# Side-chain changes in a nanobody against ribosomal protein bS6

The target was small ribosomal subunit protein bS6 from Tropheryma whipplei.

Target sequence: MLGSPLREYELLVSLGSEFEPEAESRVRSLFTPVEPEGVTVKHLDVLGIRKFAYEIKGRNDGVCVVVRFLANAGSIAEIGRQMRLTEDVIRTKLLRVGRK

Starting nanobody, numbered sequentially along its chain: EVQLVESGGGLVQAGGFLRLSCELRGSDADLLTMAWFRQAPGKEREFVAGMTLDGSTPEFVKGRFTISRDNAKSTVYLQMSSLKPEDTAIYFCARSDDFLFTESHRDFDYWGRGTQVTVSS

All structures and outcomes were computed rather than measured, so read every binding effect as a prediction.

1. The predicted binding outcome for F101M, with the starting design as the baseline, was a gain. Neither phenylalanine nor the slimmer methionine at this CDR3 position touched the target consistently, so any benefit was probably indirect. Elsewhere, binder D54 came against target R81, and binder T52 left target R84. The change was kept.

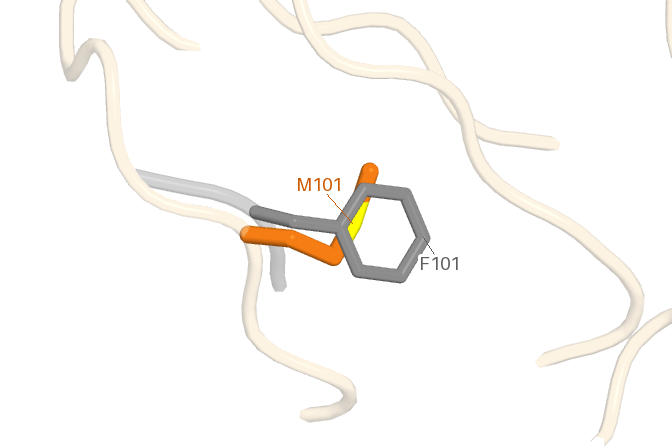
F101M, with no target residue near enough to draw; close-ups show the old side chain in gray, the new one in orange and target residues in blue. Dashes in these pictures mark polar contacts in a single prediction; the discussion ignores those that don't recur across predictions.

2. With D54N/D98E/D107N, the variant ranked far below the baseline in predicted binding and was dropped. It could not be placed reliably on the target. Binder D54 had formed a salt bridge with target R84, while binder D98 and D107 had hydrogen-bonded to target T92 and Y54, respectively. Removing charge or lengthening a side chain could have upset these pairings, but no change was isolated.

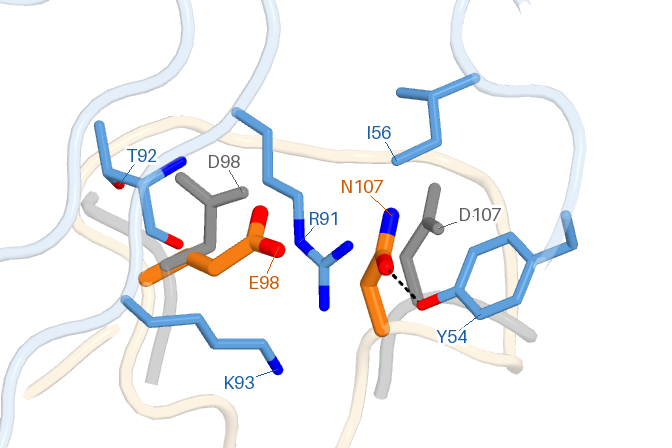
D98E and D107N, with target Y54, I56, R91, T92 and K93.

3. The model suggested that F99L left affinity higher than before. In CDR3, phenylalanine had lain against target L11, I76, I79, G80, M83, T92 and L94. Leucine retained only the contacts with target L11 and G80 and the backbone hydrogen bond to T92. The smaller side chain may have fitted this largely nonpolar patch more comfortably. This variant became the baseline.

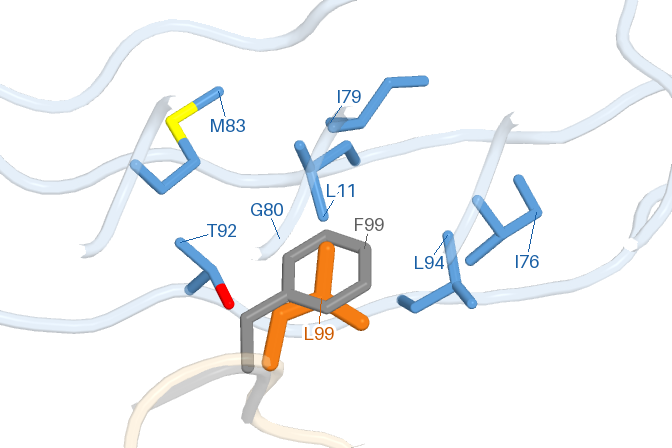
F99L, among target L11, I76, G80, M83, T92 and L94.

4. Once D54T/S56A/D97Y was in the sequence, predicted affinity was much lower. No dependable complex emerged, and the baseline stood. In CDR2, binder D54 and S56 had both engaged target R84; in CDR3, binder D97 had paired its backbone with that of target L94. The lost charge at 54 or the bulk of tyrosine might have been responsible.

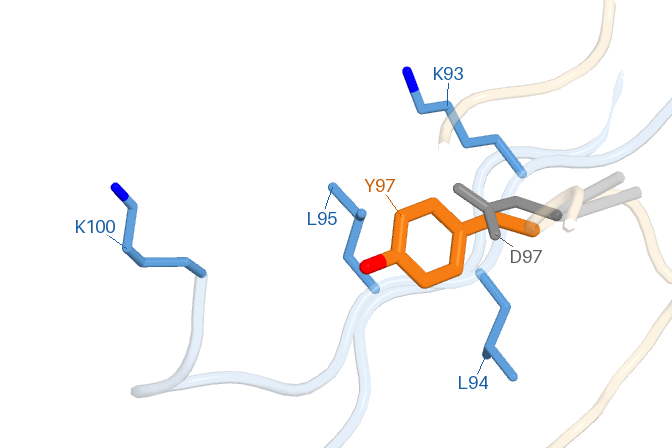
D97Y, beside target K93, L94, L95 and K100.

5. Against the baseline, the computed outcome for L53V was a wash. Leucine in CDR2 had rested on target helix residues I76 and A77, whereas the shorter valine reached only A77. Binder L99 gained contact with target L94, perhaps compensating. The change was not kept.

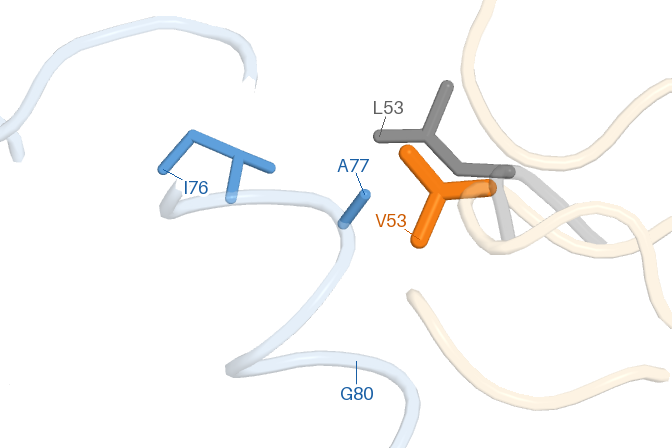
L53V, beside target I76, A77 and G80.

6. With D54H, the variant ranked below the baseline in predicted binding and was set aside. Histidine kept the contacts with target A77 and R81 and also lay against G80 and R84, but the salt bridge was gone. Binder S56 and L100 lost target R84 too. New contacts, including a salt bridge from binder D28 to target R96, apparently did not make up for removing an acid beside the helix arginines.

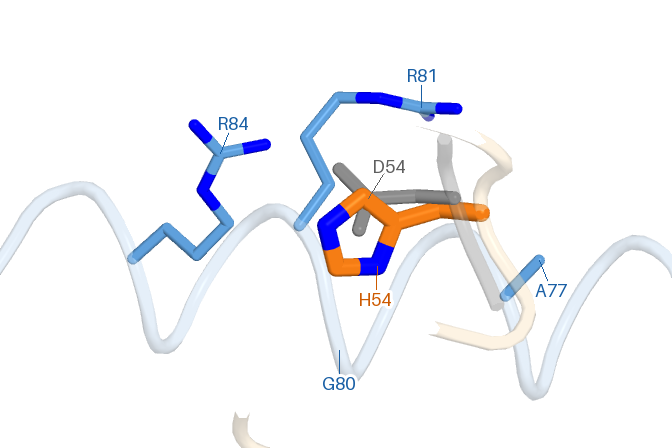
D54H, with target A77, G80, R81 and R84.

7. The model suggested that D98E/L99F/L100G left affinity far lower than before. The variant had no trustworthy placement and was discarded. These CDR3 changes lengthened the acid bonded to target T92, restored the less favored phenylalanine, and removed the leucine side chain covering target M83, R84 and V89. Glycine might also have loosened the loop.

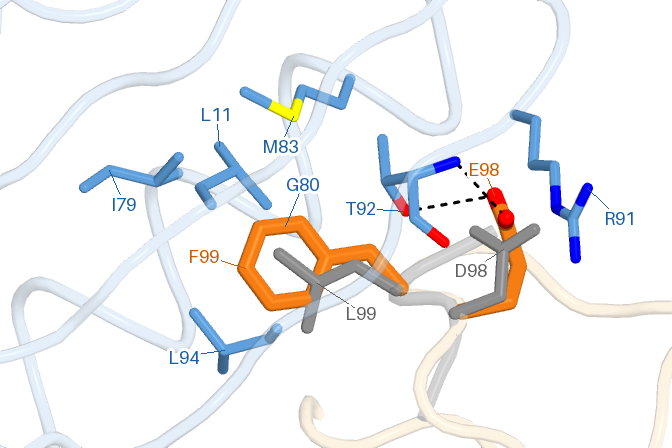
L99F and D98E, with target L11, G80, M83, R91 and T92.

8. Once L53Y was introduced, expected affinity was lower, so leucine stayed. Tyrosine still met target I76 and A77, but binder D54 lost target R81 and binder S56 lost target R84. The larger ring may have nudged the rest of CDR2 away from the helix.

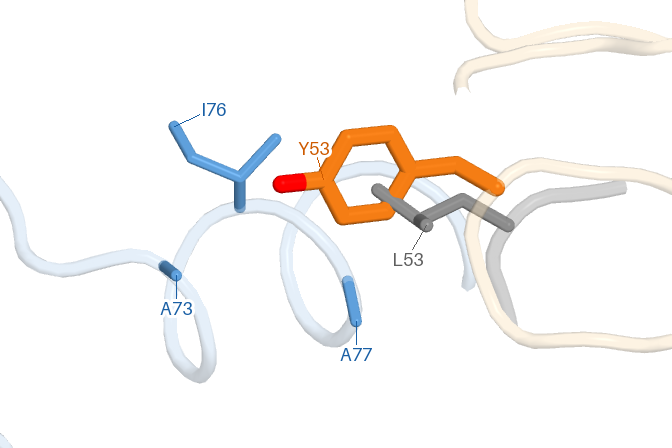
L53Y, beside target A73, I76 and A77.

9. The predicted outcome for L99H, relative to the baseline, was a large loss. Leucine had touched target L11 and G80, whereas histidine yielded no reliable complex. A polar ring was probably costly to bury on a patch that had accepted both leucine and phenylalanine. Leucine was retained.

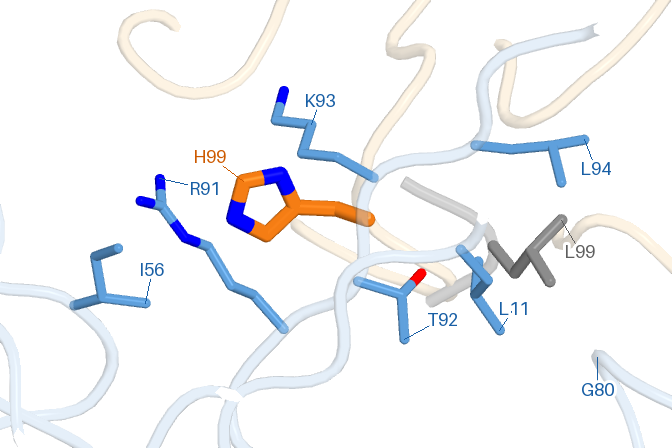
L99H, laid onto the earlier design's pose, with target L11, G80, T92 and L94.

10. With L32V/D54N/D107N, the variant fell far below the baseline in modelled binding and was dropped. Binder N54 still touched target A77 but lost R81 and the salt bridge to R84. Binder N107 preserved the hydrogen bond to target Y54, and V32 in CDR1 gave up only a faint contact with target L94. The missing charge at 54 was therefore the likeliest cause, though it was not isolated.

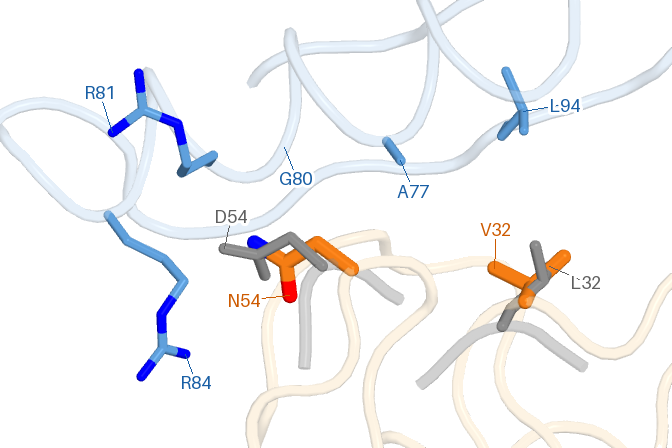
D54N and L32V, with target A77, R81, R84 and L94.

11. The model suggested that P58K/D97L/H105S raised affinity. Binder L97 kept the backbone hydrogen bond with target L94 and added contact with target K93, whose long aliphatic stem can suit leucine. Binder positions 58 and 105 had no lasting contact before or after. Elsewhere, binder E1 formed a backbone hydrogen bond with target K100, and binder L99 exchanged target L11 for I76 and M83. No change could be credited alone, and all three entered the baseline.

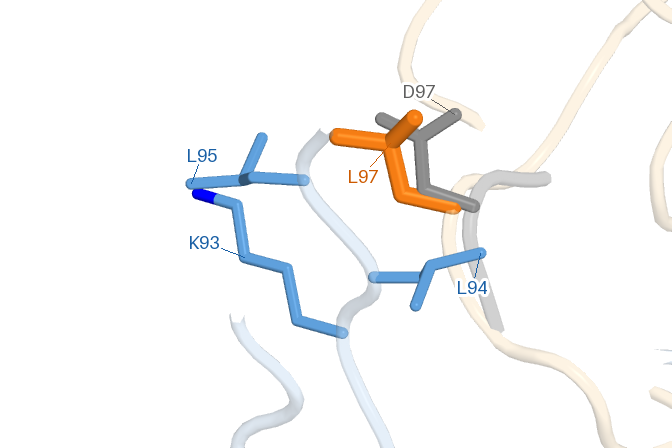
D97L, beside target K93, L94 and L95.

12. Once D54L was in place, predicted affinity dropped sharply. Aspartate had touched target A77 and R81 and paired with R84; with leucine, the binder found no convincing position. Since leucine cannot balance an arginine's charge, this single change strengthened the case for an acid here. Aspartate stayed.

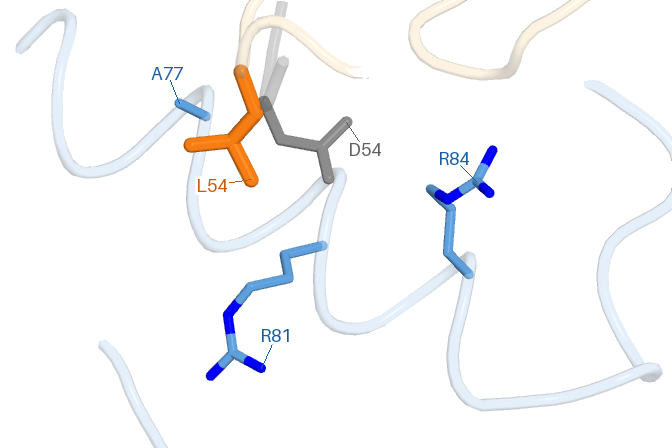
D54L, with target A77, R81 and R84.

13. For L32V/L53P/F108Y, the computed outcome against the baseline was a wash. Binder P53 lost target I76 and only grazed A77, binder V32 no longer brushed target L94, and neither residue at binder position 108 made steady contact. Binder L31 newly reached target A73 and I76, possibly offsetting these losses and those of the polar links from binder E1 and D30. The changes were not kept.

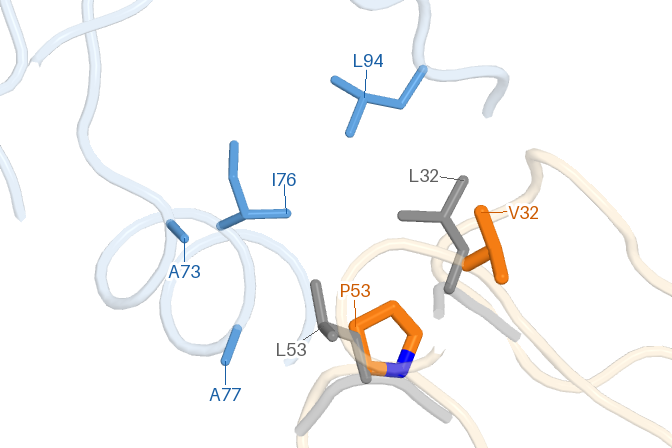
L53P and L32V, with target A73, I76, A77 and L94.

14. With A29I, the variant ranked alongside the baseline in predicted binding and was not adopted. Alanine in CDR1 had made no stable contact, while isoleucine reached target Y9, L94, L95 and R96. Binder L99 regained target L11, and binder E1 lost its bond to target K100. The contacts did not explain why the broader footprint brought no benefit.

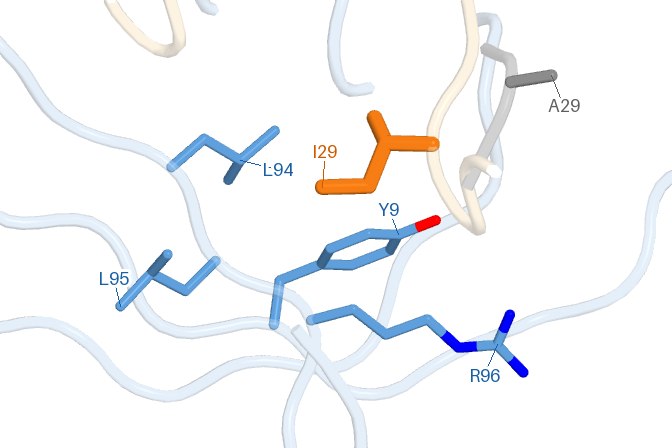
A29I, with the old binder laid onto the new pose, beside target Y9, L94, L95 and R96.

15. The model suggested that D30Q/L53Y/R106I left affinity lower than before, and the baseline stood. Glutamine at binder position 30 traded a salt bridge with target R7 for a glancing contact with Y9. Binder I106 still lay against target Y54 but lost the backbone hydrogen bond to it. Binder Y53 additionally reached target A73, although tyrosine had already proved unfavorable alone. Any of these might have outweighed a new salt bridge from binder D109 to target K93.

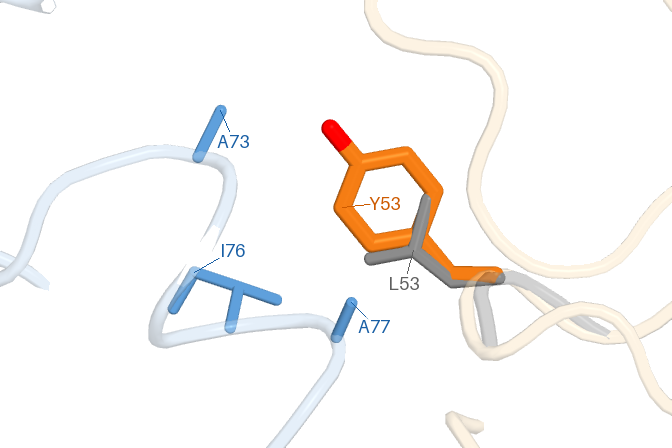
L53Y, with target A73, I76 and A77.

16. Once D30R/L32V/L53V was in the sequence, predicted affinity was higher. The binder shifted on the target. Its R30 lacked the salt bridge to target R7 and only skimmed S4, A73, G74 and I76. Binder V32 lost a light contact with target L94, while binder V53 held both I76 and A77 on the target helix. Binder L99 left target I76 and M83, but binder L31 settled against target Y9, A73 and I76, which may explain the gain. L53V alone had been neutral in an earlier baseline, and the other changes were not isolated. All three were kept.

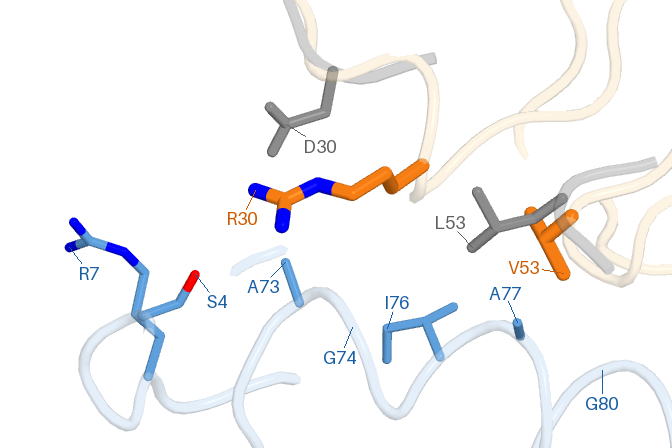
L53V and D30R, with target S4, R7, A73, G74, I76 and A77.

17. The predicted outcome for L31F/D98N/D107F, compared with the new baseline, was a heavy loss. The variant could not be positioned with confidence and was rejected. Phenylalanine at binder position 31 may have crowded leucine's site among target Y9, A73, I76 and L94. Asparagine at 98 removed a charge beside target R91 and T92, and phenylalanine at 107 had no side-chain group to hydrogen-bond with target Y54.

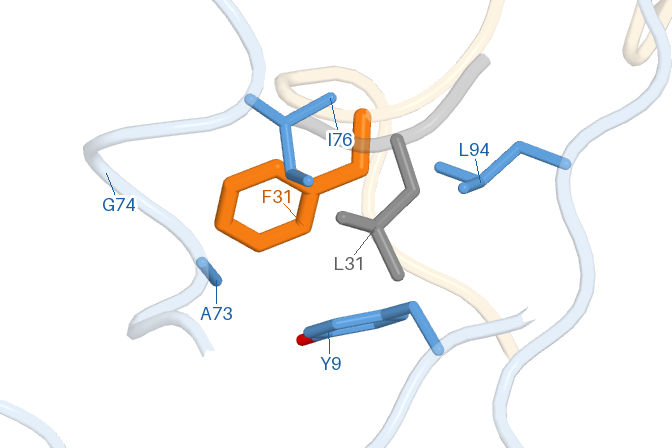
L31F, laid onto the earlier design's pose, with target Y9, A73, I76 and L94.

18. With S56E/L99H/M101D, the variant ranked far below the baseline in expected binding. It gave no credible complex and was discarded. Binder S56 had touched target R84, binder L99 had met target L11, G80 and L94, and binder M101 had just reached target K57. L99H alone had caused a similar collapse, so it may have sufficed here, leaving the effects of the new acids unknown.

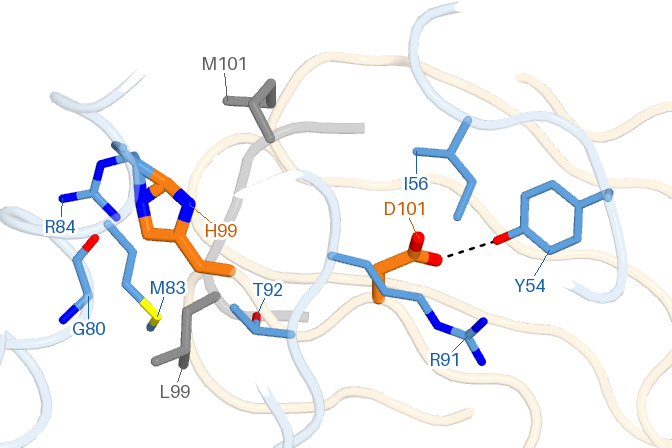
L99H and M101D, with target Y54, G80, M83, R84, R91 and T92.

The best design was variant 16, which carried D30R/L32V/L53V/P58K/D97L/F99L/F101M/H105S and was predicted to bind far better than the start, with a confidently modelled interface.

Final sequence: EVQLVESGGGLVQAGGFLRLSCELRGSDARLVTMAWFRQAPGKEREFVAGMTVDGSTKEFVKGRFTISRDNAKSTVYLQMSSLKPEDTAIYFCARSLDLLMTESSRDFDYWGRGTQVTVSS

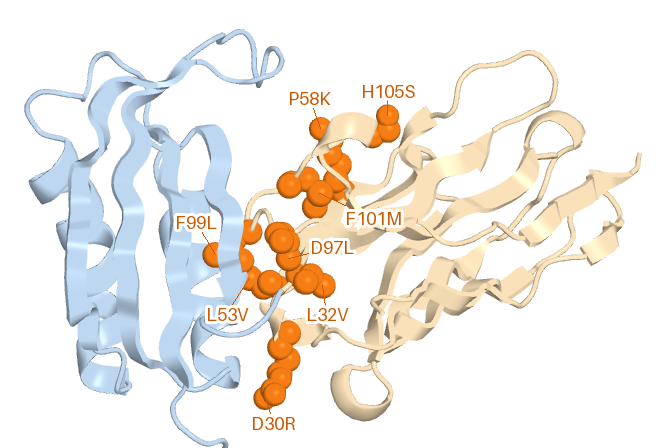
The whole final complex, with the target in pale blue, the binder in pale orange and side chains that differ from the start as orange spheres.

The predictions favored a CDR3 that hydrogen-bonded along the target strand at T92 and L94 while covering the adjacent nonpolar surface. Binder L97, D98, L99 and L100 carried this part of the interface. Position 99 did best with leucine, less well with phenylalanine and very poorly with histidine. Every variant that altered D98 or L100 fared far worse, although neither was changed alone. Further along the loop, binder R106 and D107 supplied hydrogen bonds to target Y54.

On the target helix, the predictions favored aspartate at binder position 54, paired with target R84; every variant lacking it lost ground. Moderately sized aliphatic residues suited binder position 53, against target I76 and A77, and probably position 31, against target Y9, A73 and I76. The changes to avoid were removing the charge at 54, placing a polar ring at 99 and enlarging 53 to tyrosine. Extra contacts alone did not ensure higher predicted affinity.